# Shaping a minibinder for a DUF458 protein

The target was a bacterial DUF458 domain-containing protein, possibly just one domain of it.

Target sequence: MFQSPTYGGLELPQIREKILEFLSKEPEKKYQLVVGTDSQPHNGQGVDFVTAIVVHCIGTGGIYFWKRVVNKKHYVLRQRMYEEATMSLEMAETVLALLHKDGITKYDVEIHVDIGTFGDTREMIQEIVGMIRGSGYTVKTKPESYAASKVADRYT

Starting minibinder, 78 residues: MELTEEEKREEQREQFYEGIEKFEKIIKNIPSSLTKEEKVEILLRVMEELAKKIKDPDDAKLFRRVAKFMIKAFIRSQ

Here is the predicted structure of the unmutated complex.
Amino acid sequence: MFQSPTYGGLELPQIREKILEFLSKEPEKKYQLVVGTDSQPHNGQGVDFVTAIVVHCIGTGGIYFWKRVVNKKHYVLRQRMYEEATMSLEMAETVLALLHKDGITKYDVEIHVDIGTFGDTREMIQEIVGMIRGSGYTVKTKPESYAASKVADRYT
Amino acid sequence: MELTEEEKREEQREQFYEGIEKFEKIIKNIPSSLTKEEKVEILLRVMEELAKKIKDPDDAKLFRRVAKFMIKAFIRSQ
């Protein structure tokens, strides 16, 4: 189940409906779909992942949804970054497939990766960024990646 | 000297990273003369062979998910 500060608890069909309603209010405007995943420790047992979906109307505002998943697997940083990126890519594909059924294909799609660009993770970052860009998406890394981390901080 | 639990977990995680590195190298060296369909077929087979070498089943599952996106990105660039 997803959550939204505006709409409460939702499932994917309802999210599709709310996104379509949002787009219909100003159909001439440009929209951006942003997806990101962040993680934090879960009470000493596993990892909380938060995946956020943001639909942003350029120059005006947006709506957003998030899903929280608890995973008991132990991750180290590098492996967790692969998981976060993959969860975001999978969610973006799911959302775009739902919207594509209605002929809506005019999104600028951006994936947020909660990874810095410095230090021991540089090669991994290049692989993950390449994978995301190769999927046809724009990518943002720290400090410009905000979608999941702002939701995780605010609502967890 | 006996390995700690953390050292044992690090050894298992090495298989995941080794798999990713090997897969990336294989993608970079796949013959350009192959069709897109042949490239996908070969890369999916290689993905499964590499995943079998990853002992931890959750790591192997994550490897497959990452590898599938690596294949998609590569084919899109062709």

The target's site was mostly helical. Tyr82, Leu89, Met124 and Met131 offered nonpolar surface among the acidic Glu83, Glu90, Glu93, Glu123 and Glu127, while a loop from Lys73 to Val76 led toward Arg78 and Gln79. The binder met this site with helices 1 and 3 and a loop.

All complexes described here were modeled, and all binding outcomes were predicted from them rather than measured. Each mutant was compared with the template, the best design up to that point.

## The helical face and its margins

As far as predicted binding went, Leu62→Phe was strongly detrimental. In the template, this helix 3 leucine rested against the target's Glu83, but the mutant could not be placed reliably on the target. The rigid, larger ring may not have fitted, and leucine stayed.

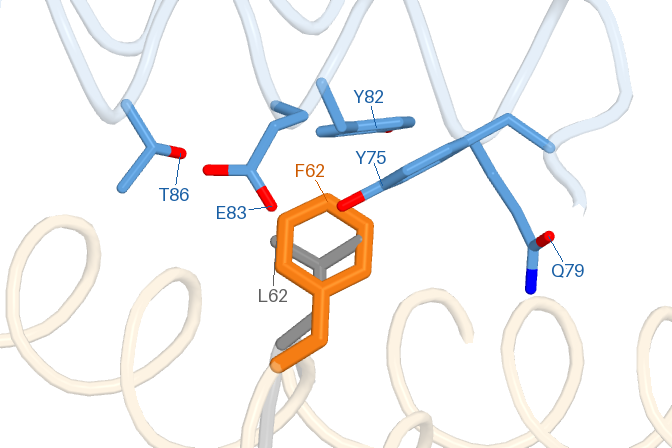
Leu62→Phe near the target's Gln79, Tyr82 and Glu83, with the old side chain gray, the new one orange and target residues blue. Each close-up shows one of several predicted models, with close polar atoms joined by dashes; a bond that most other predictions lack is treated as absent in the text.

For the Val66→Ala and Arg76→Lys mutant, predicted affinity declined. Val66 had packed against the target's Tyr82, which alanine only grazed. Farther along helix 3, Arg76 had lain against the target's Ser135 and Gly136, whereas lysine hydrogen-bonded to the Ser135 backbone. Binder Met70 gained contact with target Met131, but the gains apparently did not repay the lost packing. Neither substitution was kept.

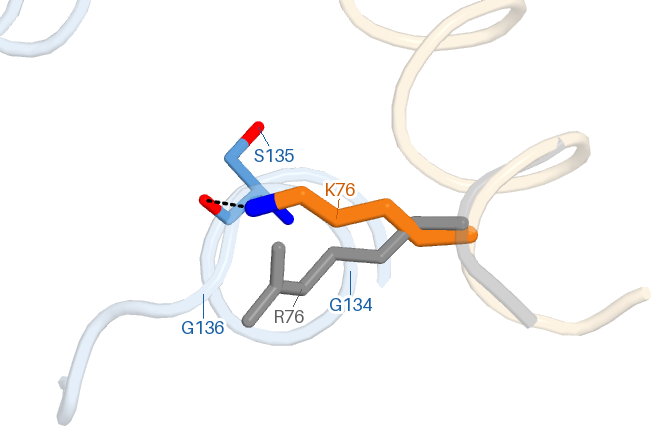
Arg76→Lys beside the target's Gly134, Ser135 and Gly136.

With Phe16→Tyr and Phe69→Gln, modeled binding weakened sharply. Phe16, on helix 1, had touched the target's Tyr82, while Phe69, on helix 3, covered the target's Thr86, Leu89, Glu90, Glu93 and Met131. No convincing complex emerged, and the pair was dropped. Either substitution could have put a polar group where burial was costly.

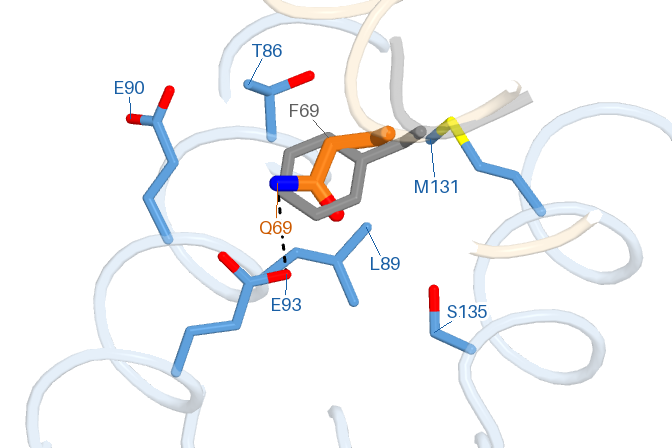
Phe69→Gln with the target's Thr86, Leu89, Glu90, Glu93 and Met131.

What happened to predicted binding with Arg9→Gln was that it stayed about level. This helix 1 arginine had only brushed the target's His74, so there was probably little to lose. Glutamine found no lasting partner, although binder Phe16 picked up target Gln79. The template kept its arginine.

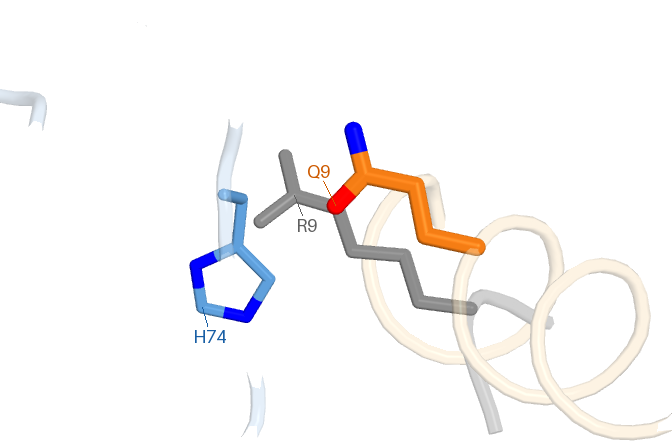
Arg9→Gln near the target's His74.

## Helix 3 and its charged partners

For computed binding, Arg65→Leu was highly detrimental. From helix 3, the arginine had formed salt bridges with the target's Glu83 and Glu90 and leaned on its Thr86. Leucine, shorter and uncharged, could not pair with carboxylates, which plausibly explained why the mutant had no dependable binding position. It was discarded.

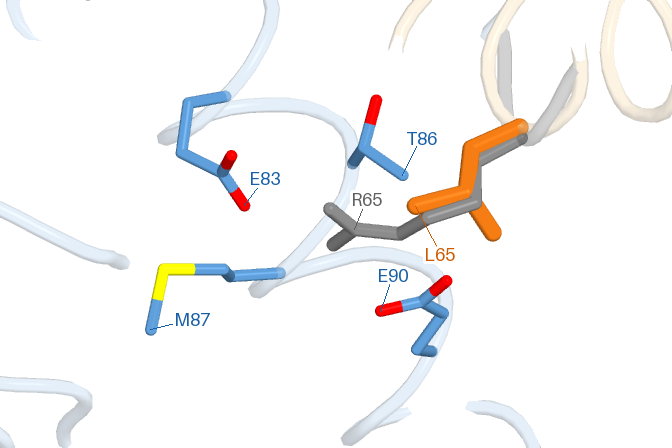
Arg65→Leu laid onto the template's pose, near the target's Glu83, Thr86 and Glu90.

For the Ile20→Thr and Lys72→His mutant, expected affinity fell. On helix 1, threonine skimmed the target's Tyr82 and Glu127 much as isoleucine had. Histidine, shorter than lysine and mostly neutral, gave up a salt bridge to the target's Glu93 and scarcely reached its Gly134 and Ser135. Target Gln79 also lost a backbone hydrogen bond with binder Tyr17 while gaining contact with binder Phe16. The missing bridge was a likely contributor, and the template stood.

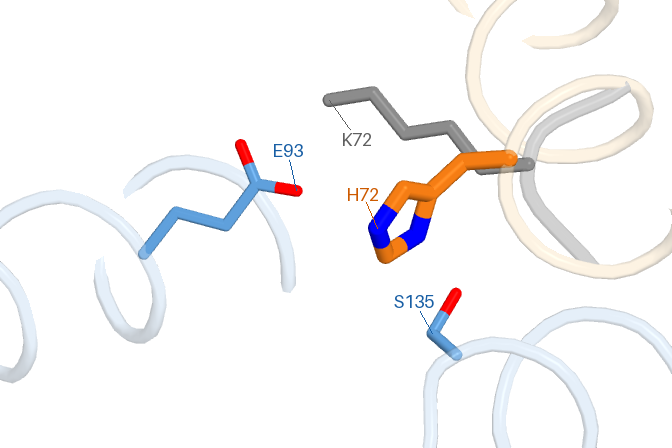
Lys72→His with the target's Glu93 and Ser135.

With Phe69→Arg and Arg76→Leu, predicted binding weakened. The template's ring had spanned the target patch around Leu89 and Met131, and its Arg76 had met the target's Ser135 and Gly136. The mutant's placement was too uncertain to reveal new contacts. Despite the nearby glutamates, arginine may have been a poor replacement for a flat nonpolar ring, though the second substitution could also have mattered. Both were set aside.

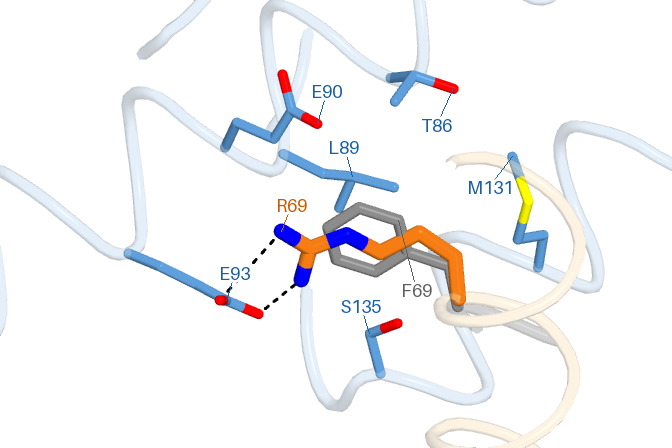
Phe69→Arg among the target's Leu89, Glu90, Glu93 and Met131.

After Phe16→Leu and Leu62→Tyr, modeled binding went down steeply. The original residues had packed against the target's Tyr82 and Glu83, respectively, and the mutant yielded no trustworthy arrangement. The result echoed the earlier aromatic ring at binder position 62, although removing the ring at 16 may have added to the cost. The template was unchanged.

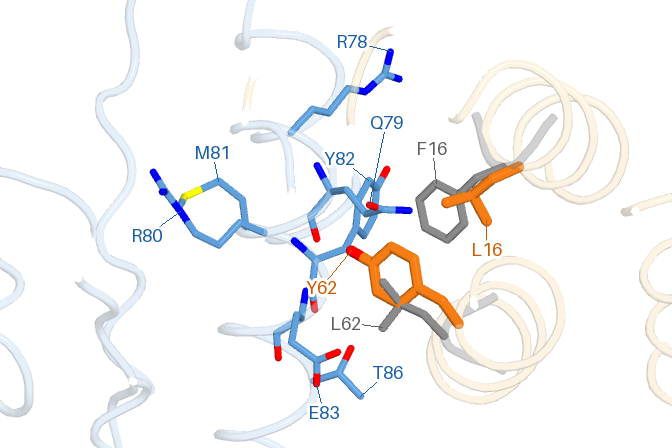
Leu62→Tyr and Phe16→Leu laid onto the template's pose, near the target's Gln79, Tyr82 and Glu83.

As far as binding the target went, Asp59→Tyr was predicted to be severely detrimental. Early in helix 3, the aspartate had made a salt bridge to the target's Lys73 and a hydrogen bond to its Gln79. Tyrosine removed the charge and added bulk, probably disrupting this polar junction. No reliable complex was found, and aspartate remained.

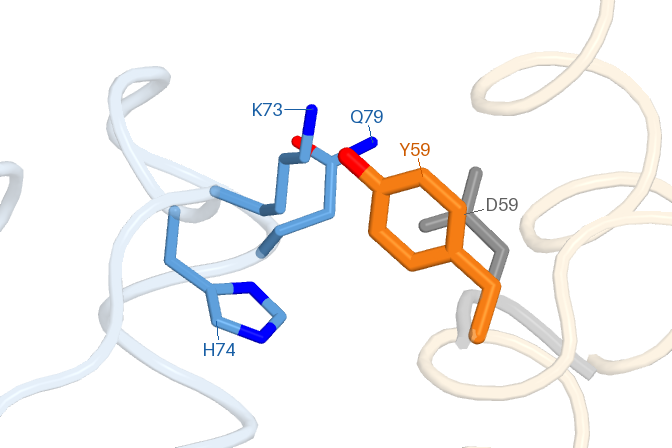
Asp59→Tyr beside the target's Lys73, His74 and Gln79.

For the Lys72→Arg mutant, computed affinity held steady. Arginine preserved the salt bridge with the target's Glu93, suggesting that either long, positive side chain would serve. Binder Phe16 gained contact with target Gln79, and binder Arg76 hydrogen-bonded to the backbone of target Gly134, without evident benefit. Lysine was retained.

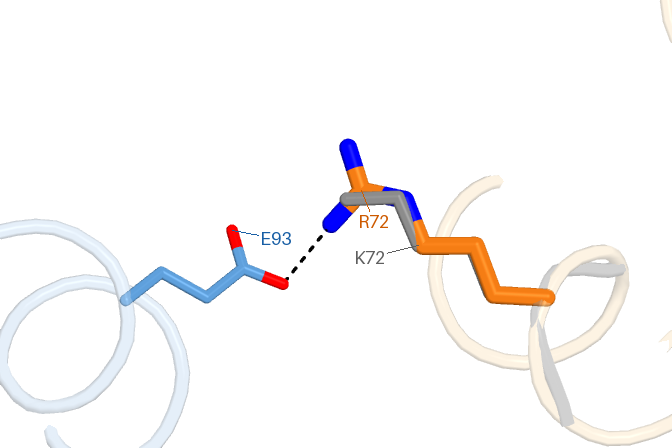
Lys72→Arg with the target's Glu93.

## Helix 1 and the surface around the target's Gln79

With Glu14→Lys and Ile26→Lys, predicted binding improved. Neither helix 1 position held a persistent target contact before or after, so direct contacts did not explain the gain. Binder Glu24 stopped packing against the like-charged target Glu127, and a more positive binder may have suited the acidic site. Both lysines entered the template.

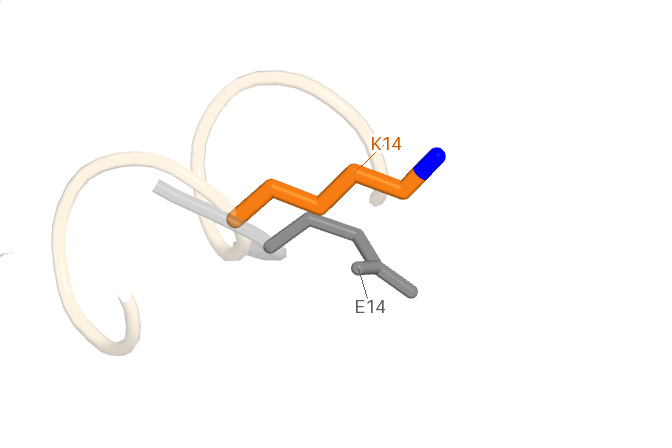
Glu14→Lys, with no target residue close enough to be drawn.

What happened with Tyr17→Gln and Leu62→Asn was that expected binding dropped greatly. Tyr17, on helix 1, had lain against the target's Arg78 and hydrogen-bonded to its Gln79 backbone. Leu62 in this template nestled against the target's Gln79, Tyr82 and Glu83. The polar amides probably supplied too little nonpolar surface, although no clear binding geometry was available to show it. Neither was adopted.

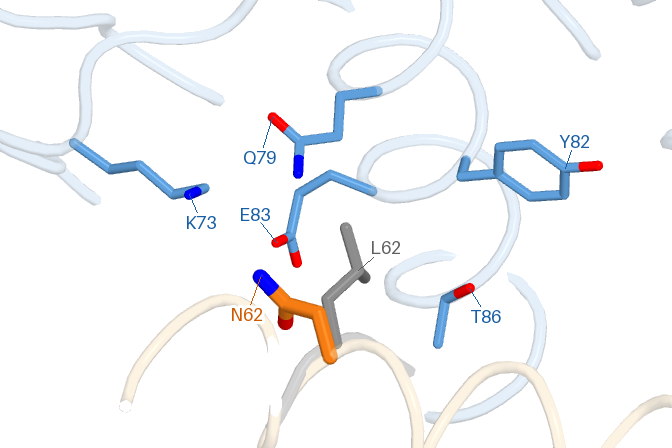
Leu62→Asn laid onto the template's pose, near the target's Gln79, Tyr82 and Glu83.

For modeled binding, Arg13→Phe was beneficial. The helix 1 arginine had hydrogen-bonded to the target's Gln79 but sat near its positive Lys73. Phenylalanine instead packed against the target's Val76, Arg78 and Gln79, plausibly replacing repulsion with a close fit. Binder Arg9 moved from target His74 to Val76 and Gln79, and binder Glu6 hydrogen-bonded to that histidine. The gain came despite binder Tyr17 losing its backbone hydrogen bond and binder Asp59 its salt bridge. Phe13 was carried forward.

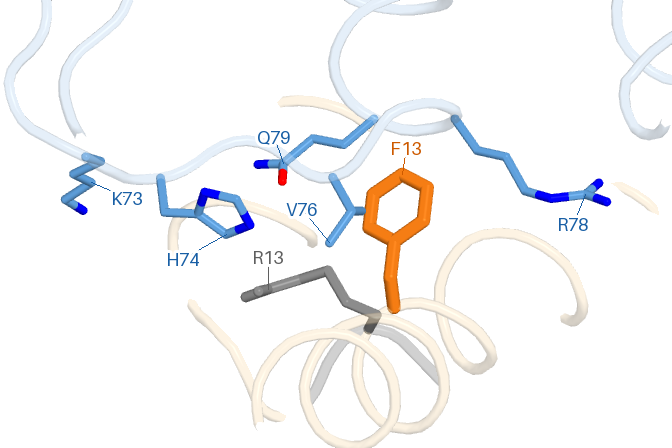
Arg13→Phe with the target's Lys73, Val76, Arg78 and Gln79.

For the Asp58→Trp and Arg65→Tyr mutant, predicted affinity declined steeply. On helix 3, Asp58 had paired with the target's Lys73, and Arg65 with the target's Glu83 and Glu90. Neutral aromatics could not reproduce these salt bridges, and the mutant lacked a credible docked position. It was rejected, and the result again suggested that binder position 65 needed its charge.

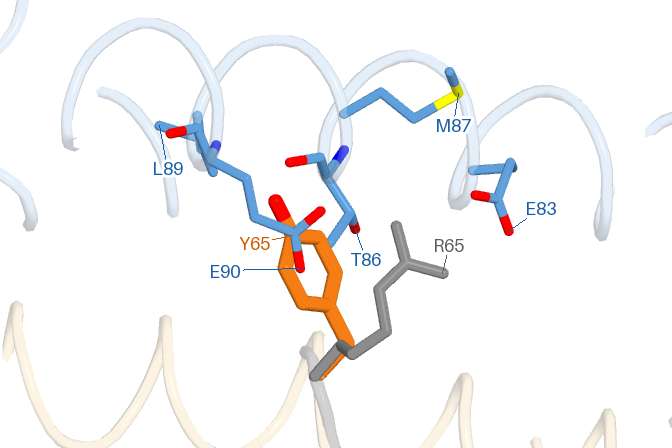
Arg65→Tyr laid onto the template's pose, near the target's Glu83, Thr86 and Glu90.

## The target's Glu123 to Gly136 stretch and neighboring patches

With Glu6→Asn and Tyr17→Lys, computed binding weakened. Near the start of helix 1, asparagine lost the glutamate's hydrogen bond to target His74. Tyr17 had packed against the target's Arg78, Tyr82 and Met124 and hydrogen-bonded to that arginine, whereas lysine bridged to target Glu127. Binder Asp56 and Asp59 also replaced Asp58 as salt-bridge partners of target Lys73. The new charge pairs apparently could not offset the losses, so the template stayed.

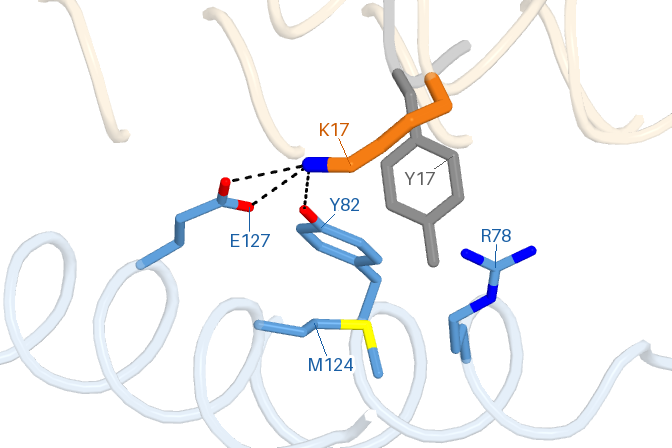
Tyr17→Lys among the target's Arg78, Tyr82, Met124 and Glu127.

After Glu21→Lys and Arg76→His, predicted binding went up. Glu21, on helix 1, had lacked a stable partner, but lysine formed salt bridges with the target's Glu123 and Glu127, this time with the binder's Tyr17 still present. Histidine only skirted the target's Gly134 to Gly136, where arginine had packed. Elsewhere, binder Asp56 regained target Lys73, and binder Arg9 returned to target His74 as binder Glu6 lost its hydrogen bond there. The charge reversal was the likelier cause, though it was not tested alone. Both substitutions joined the template.

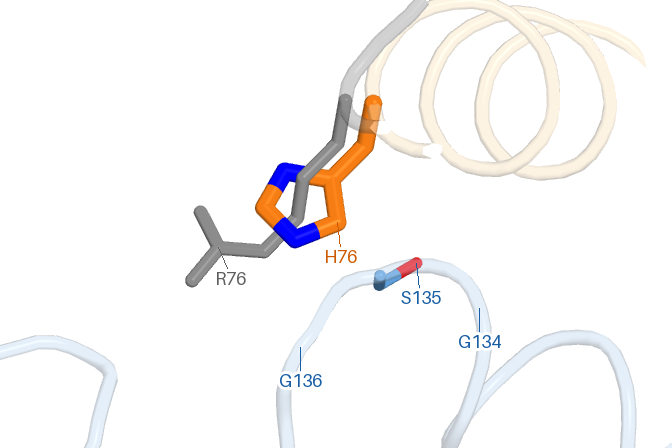
Arg76→His beside the target's Gly134, Ser135 and Gly136.

As far as expected binding went, Phe13→Gln with Met70→Leu was detrimental. Glutamine still touched the target's Val76 but no longer its Arg78 or Gln79, while leucine on helix 3 preserved the contact with target Met131. Binder Glu10 also lost a salt bridge to target Arg78, and binder Leu62 its contact with target Gln79. These changes pointed toward the missing ring without excluding a cost from leucine. Neither substitution was kept.

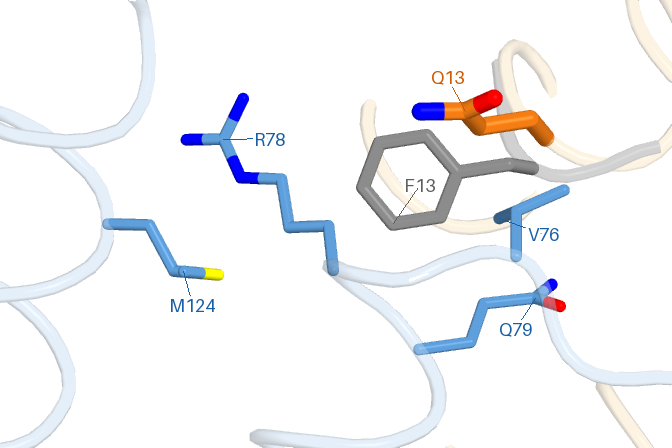
Phe13→Gln with the target's Val76, Arg78 and Gln79.

For the Ile20→Trp and Phe69→Leu mutant, modeled affinity declined. Isoleucine had hardly met the target's Tyr82, whereas tryptophan lay across its Glu123, Met124 and Glu127. Leucine retained the target's Leu89, Glu90 and Glu93 but lost Thr86 and Met131. The binder also shifted, separating its Phe13 from target Val76 and breaking its Glu10 bridge to target Arg78. Adding bulk on one helix while trimming the other may have upset the fit, and the template stood.

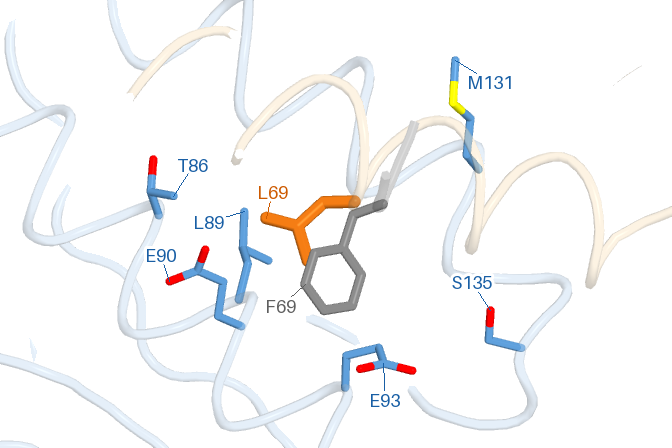
Phe69→Leu near the target's Thr86, Leu89, Glu90, Glu93 and Met131.

With Phe13→Val and Leu62→Arg, predicted binding weakened greatly. Phe13 had covered the target's Val76, Arg78 and Gln79, and Leu62 the target's Gln79, Tyr82 and Glu83. The mutant could not be positioned with confidence. Valine offered less surface, and a long, charged arginine probably suited the leucine's niche poorly. The pair was discarded.

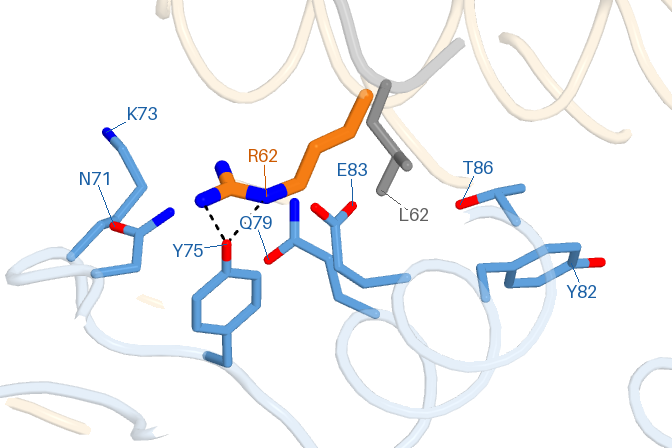
Leu62→Arg among the target's Lys73, Gln79, Tyr82 and Glu83.

## The whole interface

The best design carried Arg13→Phe, Glu14→Lys, Glu21→Lys, Ile26→Lys and Arg76→His, and was predicted to bind far better than the starting design.

Final sequence: MELTEEEKREEQFKQFYEGIKKFEKKIKNIPSSLTKEEKVEILLRVMEELAKKIKDPDDAKLFRRVAKFMIKAFIHSQ

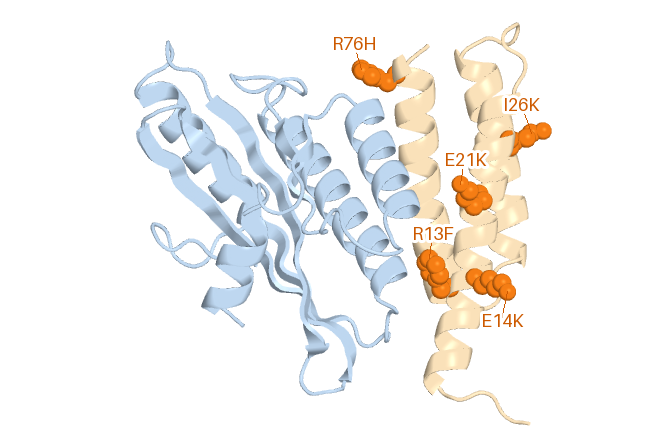
The final complex, with the target pale blue, the binder pale orange and side chains that differ from the start as orange spheres.

The predictions favored a nonpolar center built from the binder's Phe13, Phe16, Tyr17, Leu62, Val66 and Phe69. Phenylalanine at 13 outperformed arginine in a direct comparison. Position 62 appeared to need a medium-sized aliphatic side chain, since every mutant with an aromatic, polar or charged replacement fared far worse. Support for rings at 16, 17 and 69 and valine at 66 came only from paired substitutions.

Around that center, the predictions favored complementary charges: binder Asp59 near target Lys73 and Gln79, binder Arg65 between target Glu83 and Glu90, and lysine or arginine at binder position 72 opposite target Glu93. Binder Lys21 facing target Glu123 and Glu127 also appeared useful, as did the pair of noncontacting lysines at binder positions 14 and 26.

The changes to avoid, on these predictions, were replacing the charged anchors with neutral side chains, crowding binder position 62, and shrinking the residues that packed against the target, even when a new contact appeared in exchange.